# Fitting a nanobody to an E. coli integrase

How does a protein grip a surface that is both greasy and charged? This site on a site-specific integrase from Escherichia coli mixes nonpolar and aromatic side chains on helices with several acidic residues and a stretch of loop. A binder has to cover the nonpolar parts without burying charges that have no partner.

The target sequence is: MCAPNTIDTYARGVNDWLAFCHSVALTAAVAGRDTVALYVRSLHTGRQLAAATIRHRLTVVRLYNDWLCEEGIRERNPVRRGVWKTEGKEKLV

The starting nanobody (VHH) is: EVQLVESGGGLVQAGESLRLSCAASGSLRSILLMGWYRQPPGKQREGVAAIDIIGTPYYAESVKGRFAISKANAKNTVYLQMNSLRPEDTAVYYCKVREVFAKYWGQGTQVTVSS

Computed backbone of the complex, before any changes:
């Protein structure tokens, strides 16, 4: 079991990513590779976060999109290539 | 240890409404996604609705406009308001909760819609 600090850090990263998607009028279900690139640029140039923090945020974005694929909310993870198996057959929109 | 308690299922006539609840208890730290799946008799399990940590809902096309998912963060509880029920909505409905490193399933609650 991971430490509570690690869990909290991932949850904050998910919130941050979702807030970014909202700020550009997108949901995480439709945010593509170009949106992820804009997000990373905003962290680096706009907020001047350290490289390690940015890598962690990208890891969080990757994991969250894996979960969206698993749930059937989207078909592809914009941070990596491949097709994910879903928990059920119905696509959620 | 985490437990999901589903409630609100039952037998209803077509056109009526039901509200499902799923309360998550135990050692939960951060719930990232909550949702509902259903398994109709003799068919594969299918997704029904999900809601994310900031409250964005997602729906299967077959239920959009009739079902509404919501949550009460303070109670770690997700709800599914099911309106205008049809016989094809008959299924065992399962709650699912996604934490950062774990996912949990409820035991299921039966919903039966007669014509």
């Amino acid at each position: 079991m991971c430490a509570p600090n690690t869990i909290d850090t991932y949850a904050r990263g998910v919130n941050d990513w979702l807030a970014f998607c909202h700020s550009v009028a997108l949901t995480a279900a439709v945010a593509g590779r170009d949106t992820v690139a804009l997000y990373v640029r905003s962290l680096h140039t706009g907020r001047q976060l350290a490289a390690a923090t940015i890598r962690h945020r990208l890891t969080v974005v990757r994991l969250y999109n894996d979960w969206l694929c698993e749930e059937g909310i989207r078909e592809r993870n914009p941070v990596r290539r491949g097709v994910w198996k879903t928990e059920g057959k119905e696509k959620l929109v | 240890e985490v437990q999901l308690v589903e409630s609100g299922g039952g037998l209803v006539q077509a056109g009526e409404s039901l509200r499902l609840s799923c309360a998550a208890s135990g050692s939960l730290r951060s719930i990232l996604l909550m949702g509902w799946y259903r398994q109709p008799p003799g068919k594969q399990r299918e997704g029904v609705a999900a809601i994310d940590i900031i409250g964005t809902p997602y729906y299967a096309e077959s239920v959009k406009g009739r079902f509404a998912i919501s949550k009460a963060n303070a109670k770690n509880t997700v709800y599914l308001q099911m309106n205008s029920l049809r016989p094809e909505d008959t299924a065992v409905y399962y709650c699912k909760v996604r934490e950062v490193f774990a996912k949990y399933w409820g035991q299921g609650t039966q919903v039966t819609v007669s014509s």

Residues are numbered sequentially along each chain, without an antibody numbering scheme. All structures here are computed, so read every effect on binding as a prediction. Each design mutates the nanobody and is compared with the baseline, the best design up to that point.

## 1. V100L

What happens when V100L lengthens a side chain in CDR3? The mutation is predicted to be deleterious, so the baseline stays. The binder's V100 rests against target I7 and Y10, whereas the leucine version cannot be placed reliably on the target. Both residues are nonpolar, which suggests that the compact shape of valine matters.

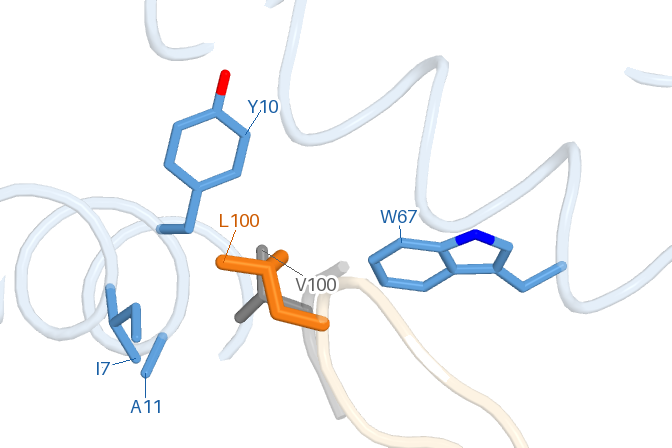
V100L beside target I7, Y10, A11 and W67, with the old side chain in gray, the new one in orange and target residues in blue. Each close-up shows one of several predicted models, with close polar atoms joined by dashes; the description keeps to bonds found in a majority of the models.

## 2. Y59F

Does it matter if Y59F removes a hydroxyl from CDR2? The predicted effect is neutral, and tyrosine is kept. The binder's Y59 forms a backbone-to-backbone hydrogen bond with target V93, while F59 has no lasting contact. Binder Y37 and R45 also lose contacts with target E87, and binder T56 picks up target T27. These shifts apparently cost little overall.

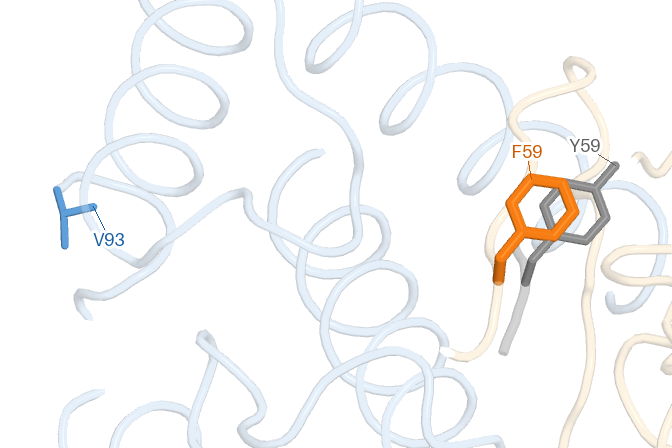
Y59F shown with target V93.

## 3. R98K

Can lysine stand in for arginine in CDR3? R98K is predicted to be harmful and is dropped. The binder's R98 lies against target W67 and forms a salt bridge with target E70, but with lysine the binding arrangement becomes uncertain. Charge alone seems insufficient. Arginine's broad, flat tip may let it meet a ring and a carboxylate at once.

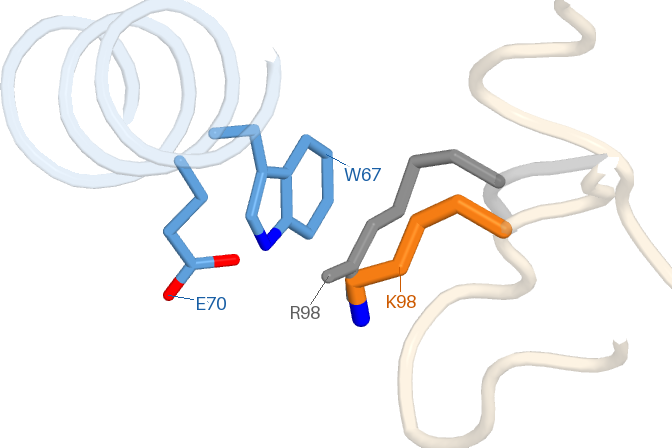
R98K shown with target W67 and E70.

## 4. L32I

What does moving a side-chain branch in CDR1 do? L32I is predicted to be beneficial and becomes the baseline. The binder's L32 touches target A11, V14 and W67; isoleucine keeps A11 and W67 but trades V14 for Y64. Binder L33 now reaches target W67, and binder K96 adds a salt bridge with target E70. Since size and polarity are unchanged, a better fit against the helices is the likely explanation.

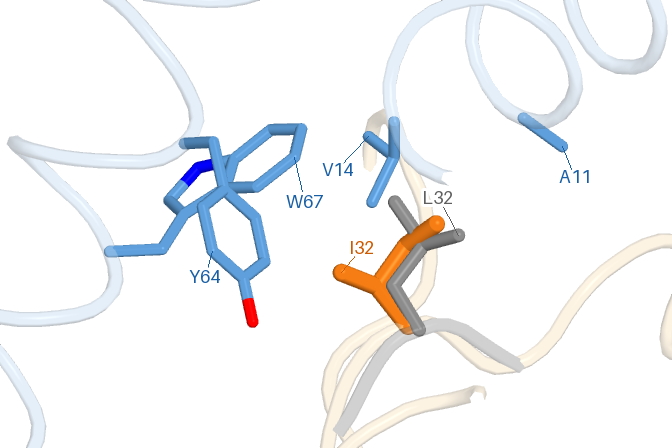
L32I shown with target A11, V14, Y64 and W67.

## 5. I54L, Y58F and Y59F

How do the conservative CDR2 mutations I54L, Y58F and Y59F fare together? The set is predicted to be deleterious, and none is kept. Binder position 54 still touches target L18. At binder position 58, phenylalanine holds target A29 and I73 but lets go of L92 and V93, and F59 again lacks the backbone bond to target V93. A looser hold on the target's tail may be responsible, though no single mutation can be blamed.

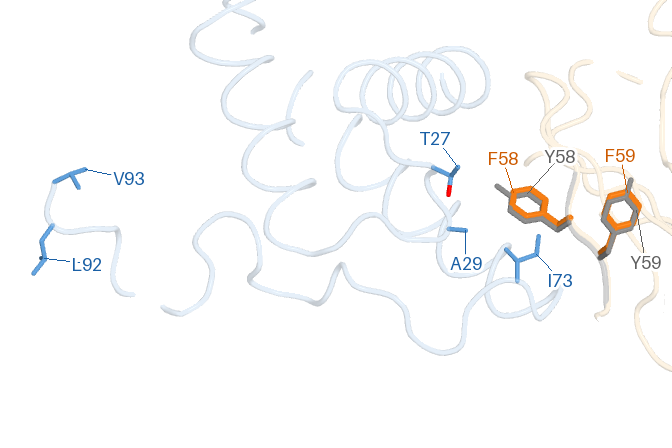
Y58F and Y59F shown with target T27, A29, I73, L92 and V93.

## 6. R29G, P57T and Y58S

What follows from R29G in CDR1 with P57T and Y58S in CDR2? This combination is predicted to be very harmful, leaving the baseline in place. Beforehand, binder R29 touches target P4 and I7, binder P57 grazes target V93, and binder Y58 covers target A29, I73, L92 and V93. Afterward, no dependable complex emerges. Removing large side chains from separate parts of the interface probably sacrifices too much packing.

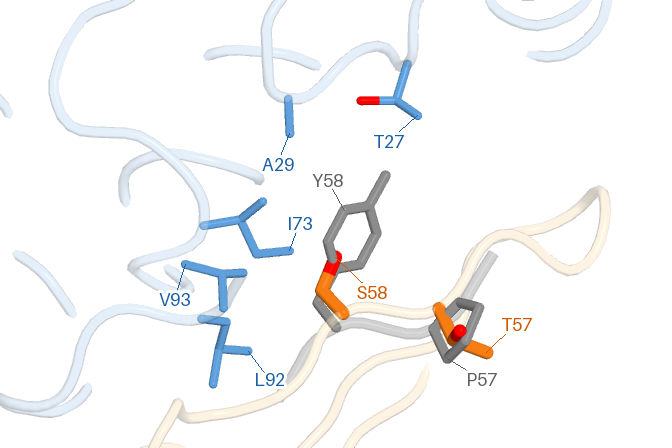
Y58S and P57T shown with target T27, A29, I73, L92 and V93.

## 7. I53M, G55S and K103S

How does the binder respond to I53M and G55S in CDR2 plus K103S in CDR3? Together they are predicted to be helpful, and all enter the baseline. Binder position 53 shifts from target N15 to V14, a natural partner for a flexible, nonpolar methionine. Position 55 stays out of contact.

The binder gives up K103's salt bridges with target E70 and E87, the contact of L33 with target W67, and R45's hydrogen bonds to the backbone of target E87 and K89. The contacts do not readily explain the gain, but those salt bridges appear dispensable here.

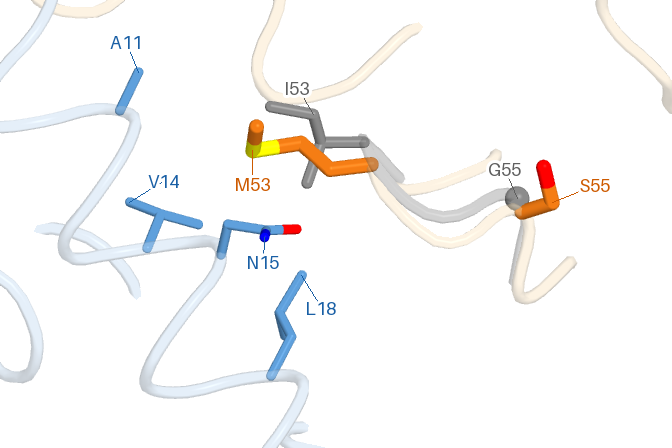
I53M and G55S shown with target A11, V14, N15 and L18.

## 8. L28I, S30A and I54W

What about L28I and S30A in CDR1, with I54W in CDR2? The design is predicted to be beneficial and takes over as the baseline. Binder I54 touches only target L18, while tryptophan spreads across L18, A19 and H22 and hydrogen-bonds to N15. Its large ring and polar NH suit this mixed helical surface.

Binder position 28 remains out of contact, and A30 brushes target I7 and A11 much as serine does, though no longer D8. The binder's L33 and R45 recover the contacts lost in design 7. Tryptophan is a plausible source of the gain, but it is not tested alone.

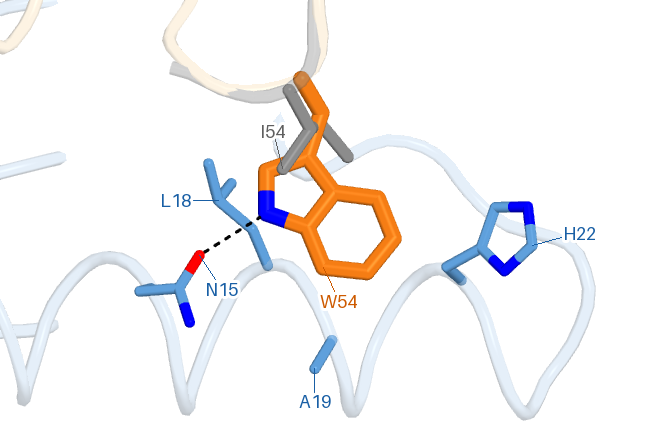
I54W shown with target N15, L18, A19 and H22.

## 9. R29W

How does a tryptophan do in CDR1? R29W is predicted to be strongly deleterious and is set aside. The binder's R29 lies along target P4 and I7 and forms a salt bridge with D8; with tryptophan, the model finds no convincing placement. The position seems to favor a long, flexible chain with a positive tip, which neither tryptophan nor the glycine of design 6 supplies.

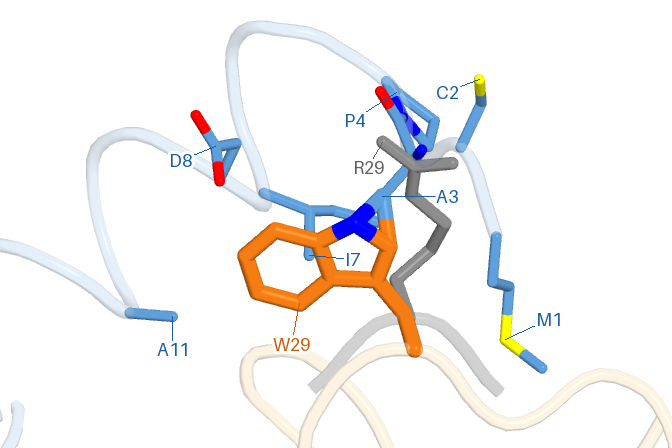
R29W shown with nearby target residues, including P4, I7, D8 and A11.

## 10. M34V

Does shortening a CDR1 side chain with M34V change anything? It is predicted to be harmless but offers no advantage, so methionine stays. Neither residue maintains contact with the target. Binder L33 gains target Y64 and binder K96 stops packing against target E71, small adjustments that may offset each other.

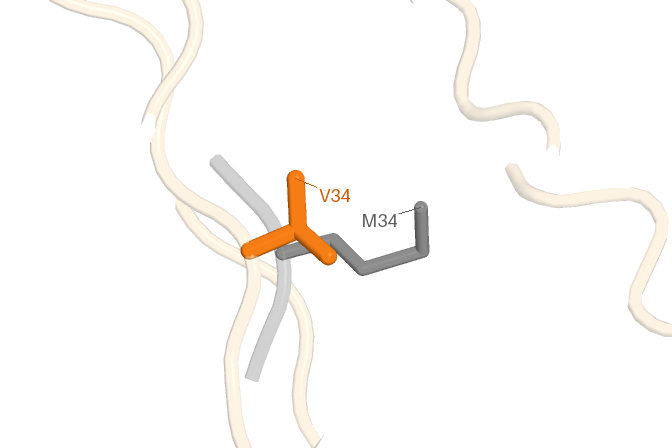
M34V, with no target residue near enough to draw.

## 11. L33Q, K96R and V100L

What if L33Q in CDR1 joins K96R and V100L in CDR3? The predicted result is severely deleterious, and the baseline is unchanged. In the baseline, binder L33 touches target W67 and L68, binder K96 pairs with target E70, E71 and E87, and binder V100 meets target I7, Y10 and W67. The mutant has no trustworthy bound structure. Glutamine brings a polar group to a greasy patch, and V100L is already unfavorable in design 1, so the effect of K96R cannot be separated out.

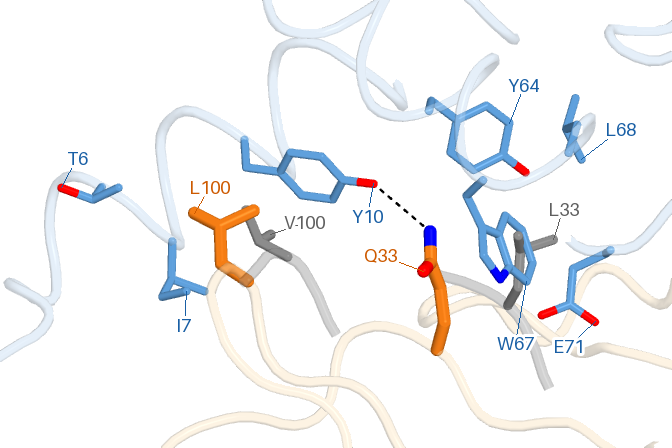
V100L and L33Q shown with nearby target residues, including I7, Y10, W67 and L68.

## 12. A30H, I32L and W54I

What comes of combining A30H with the reversions I32L and W54I? This is predicted to be harmful and is not carried forward. Binder H30 packs more fully against target I7 and A11 and hydrogen-bonds to D8. However, binder L32 loses target V14 and Y64, and binder I54 keeps only target L18.

Elsewhere, binder D52 and T56 gain target L18 and T27 respectively, while binder Y37 and R45 lose contacts around target E87. The losses seem to outweigh the gains, in keeping with designs 4 and 8, so histidine's own value remains unknown.

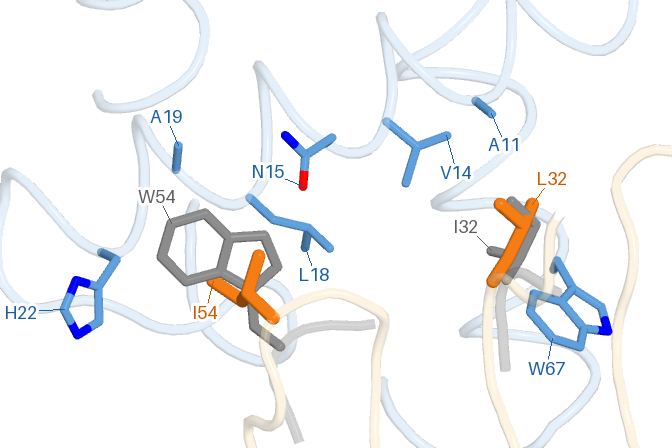
I32L and W54I shown with target A11, V14, N15, L18, A19, H22 and W67.

## 13. A102T

What does a small polar side chain do in CDR3? A102T is predicted to be neutral, and alanine remains. Neither version engages the target steadily. Binder F101 exchanges target T6 and I7 for L63, while binder E99 picks up target I7, suggesting that the loop resettles without improving.

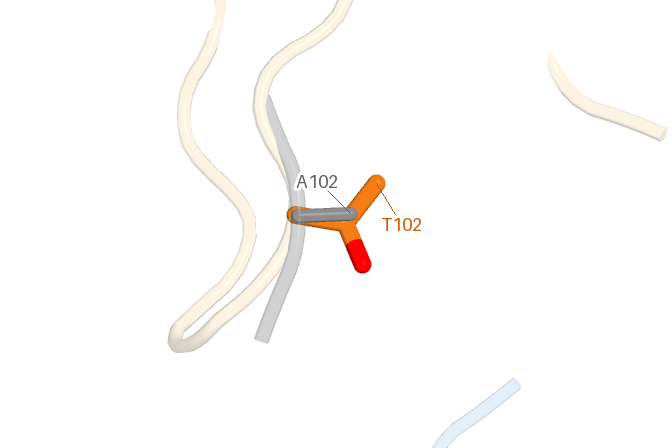
A102T, with no target residue close enough to show.

## 14. P57R

How does replacing the CDR2 proline with arginine turn out? P57R is predicted to be highly deleterious, so proline is retained. Neither residue has a persistent target contact, and the contacts therefore offer no explanation. Proline restricts the backbone and may help shape this loop, an idea also compatible with design 6, which includes P57T.

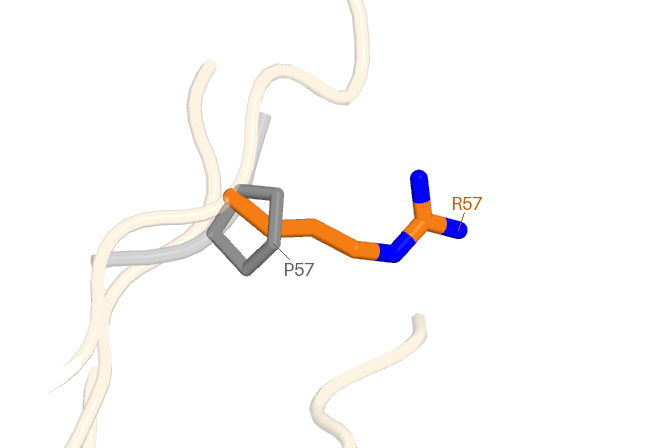
P57R, with no target residue within drawing range.

## 15. L33V, Y58R and Y59F

What is the effect of L33V in CDR1 with Y58R and Y59F in CDR2? The group is predicted to be very harmful and is discarded. The baseline places binder L33 against target W67 and L68, and binder Y58 against target A29, I73 and V93, with binder Y59 bonded to V93's backbone. The mutant's position on the target is unresolved. Valine may be too short, and arginine may be a poor match for nonpolar neighbors. Y59F, neutral alone on an earlier baseline, is a less likely cause.

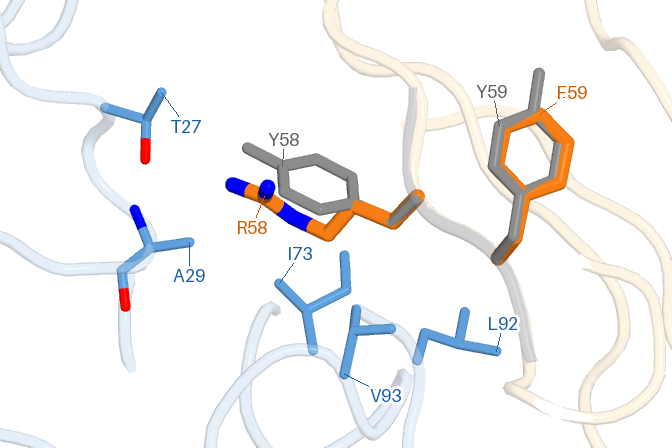
Y58R and Y59F, laid onto the earlier design's pose, with target T27, A29, I73, L92 and V93.

## 16. A50F

What happens when A50F adds a ring to CDR2? The prediction is neutral, and the baseline keeps alanine. Binder A50 only skims target I73 and L92, whereas phenylalanine presses against E71 and I73. Meanwhile, binder L33 loses target W67, and binder Y37 loses target E87 and G88. The ring seems to gain packing at its neighbors' expense.

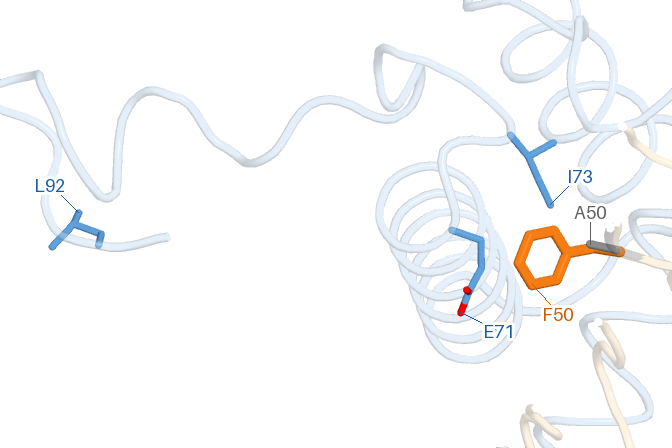
A50F shown with target E71, I73 and L92.

## 17. L33S

Can serine serve at position 33 in CDR1? L33S is predicted to be strongly deleterious and is rejected. The binder's leucine covers target W67 and L68, and with serine no reliable complex is found. This patch appears to need both nonpolar character and reach, which would also fit the designs containing glutamine or valine here.

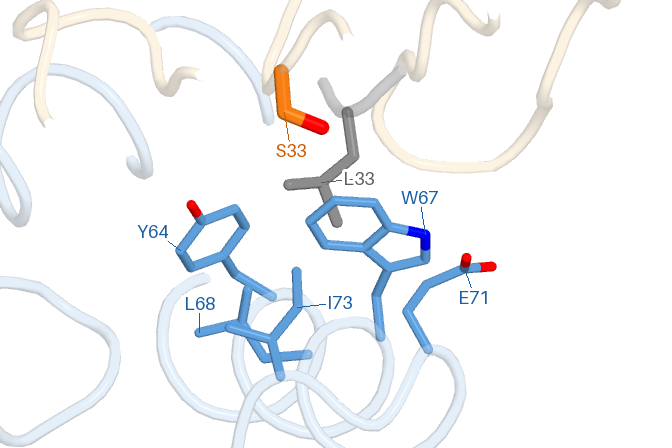
L33S shown with target Y64, W67, L68, E71 and I73.

## The resulting complex

Design 8 is the best overall, carrying L28I, S30A, L32I, I53M, I54W, G55S and K103S. It is predicted to bind far better than the starting nanobody, and its interface is modeled with confidence.

Its sequence is: EVQLVESGGGLVQAGESLRLSCAASGSIRAIILMGWYRQPPGKQREGVAAIDMWSTPYYAESVKGRFAISKANAKNTVYLQMNSLRPEDTAVYYCKVREVFASYWGQGTQVTVSS

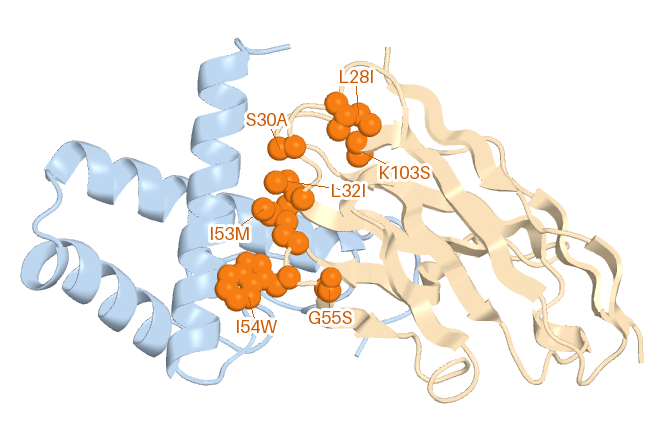
The final complex, with the target in pale blue, the binder in pale orange and side chains that differ from the start as orange spheres.

## What this target wants

The predictions favor closely fitted nonpolar side chains against the target's helices. Binder I32 and L33 cover the patch around target Y64, W67 and L68, while binder V100 and F101 meet target I7 and Y10. Binder M53 and W54 cover the helix from target V14 to H22, and binder Y58 sits against target A29, I73 and V93, although these choices are tested only in combinations.

They also favor particular positive residues beside the acids: arginine at binder position 29 for target D8, and at 98 for target E70 and W67. Binder K96, R45 and Y37 meet the acidic region around target E71 and E87 in the model, though none is mutated alone. Binder K103 appears expendable, and positions 34, 50, 59 and 102 tolerate the substitutions tried.

The predictions argue against a small polar residue at binder position 33, tryptophan at 29, and even the mild swaps R98K and V100L. They also favor keeping the binder's P57, although it makes no steady contact with the target.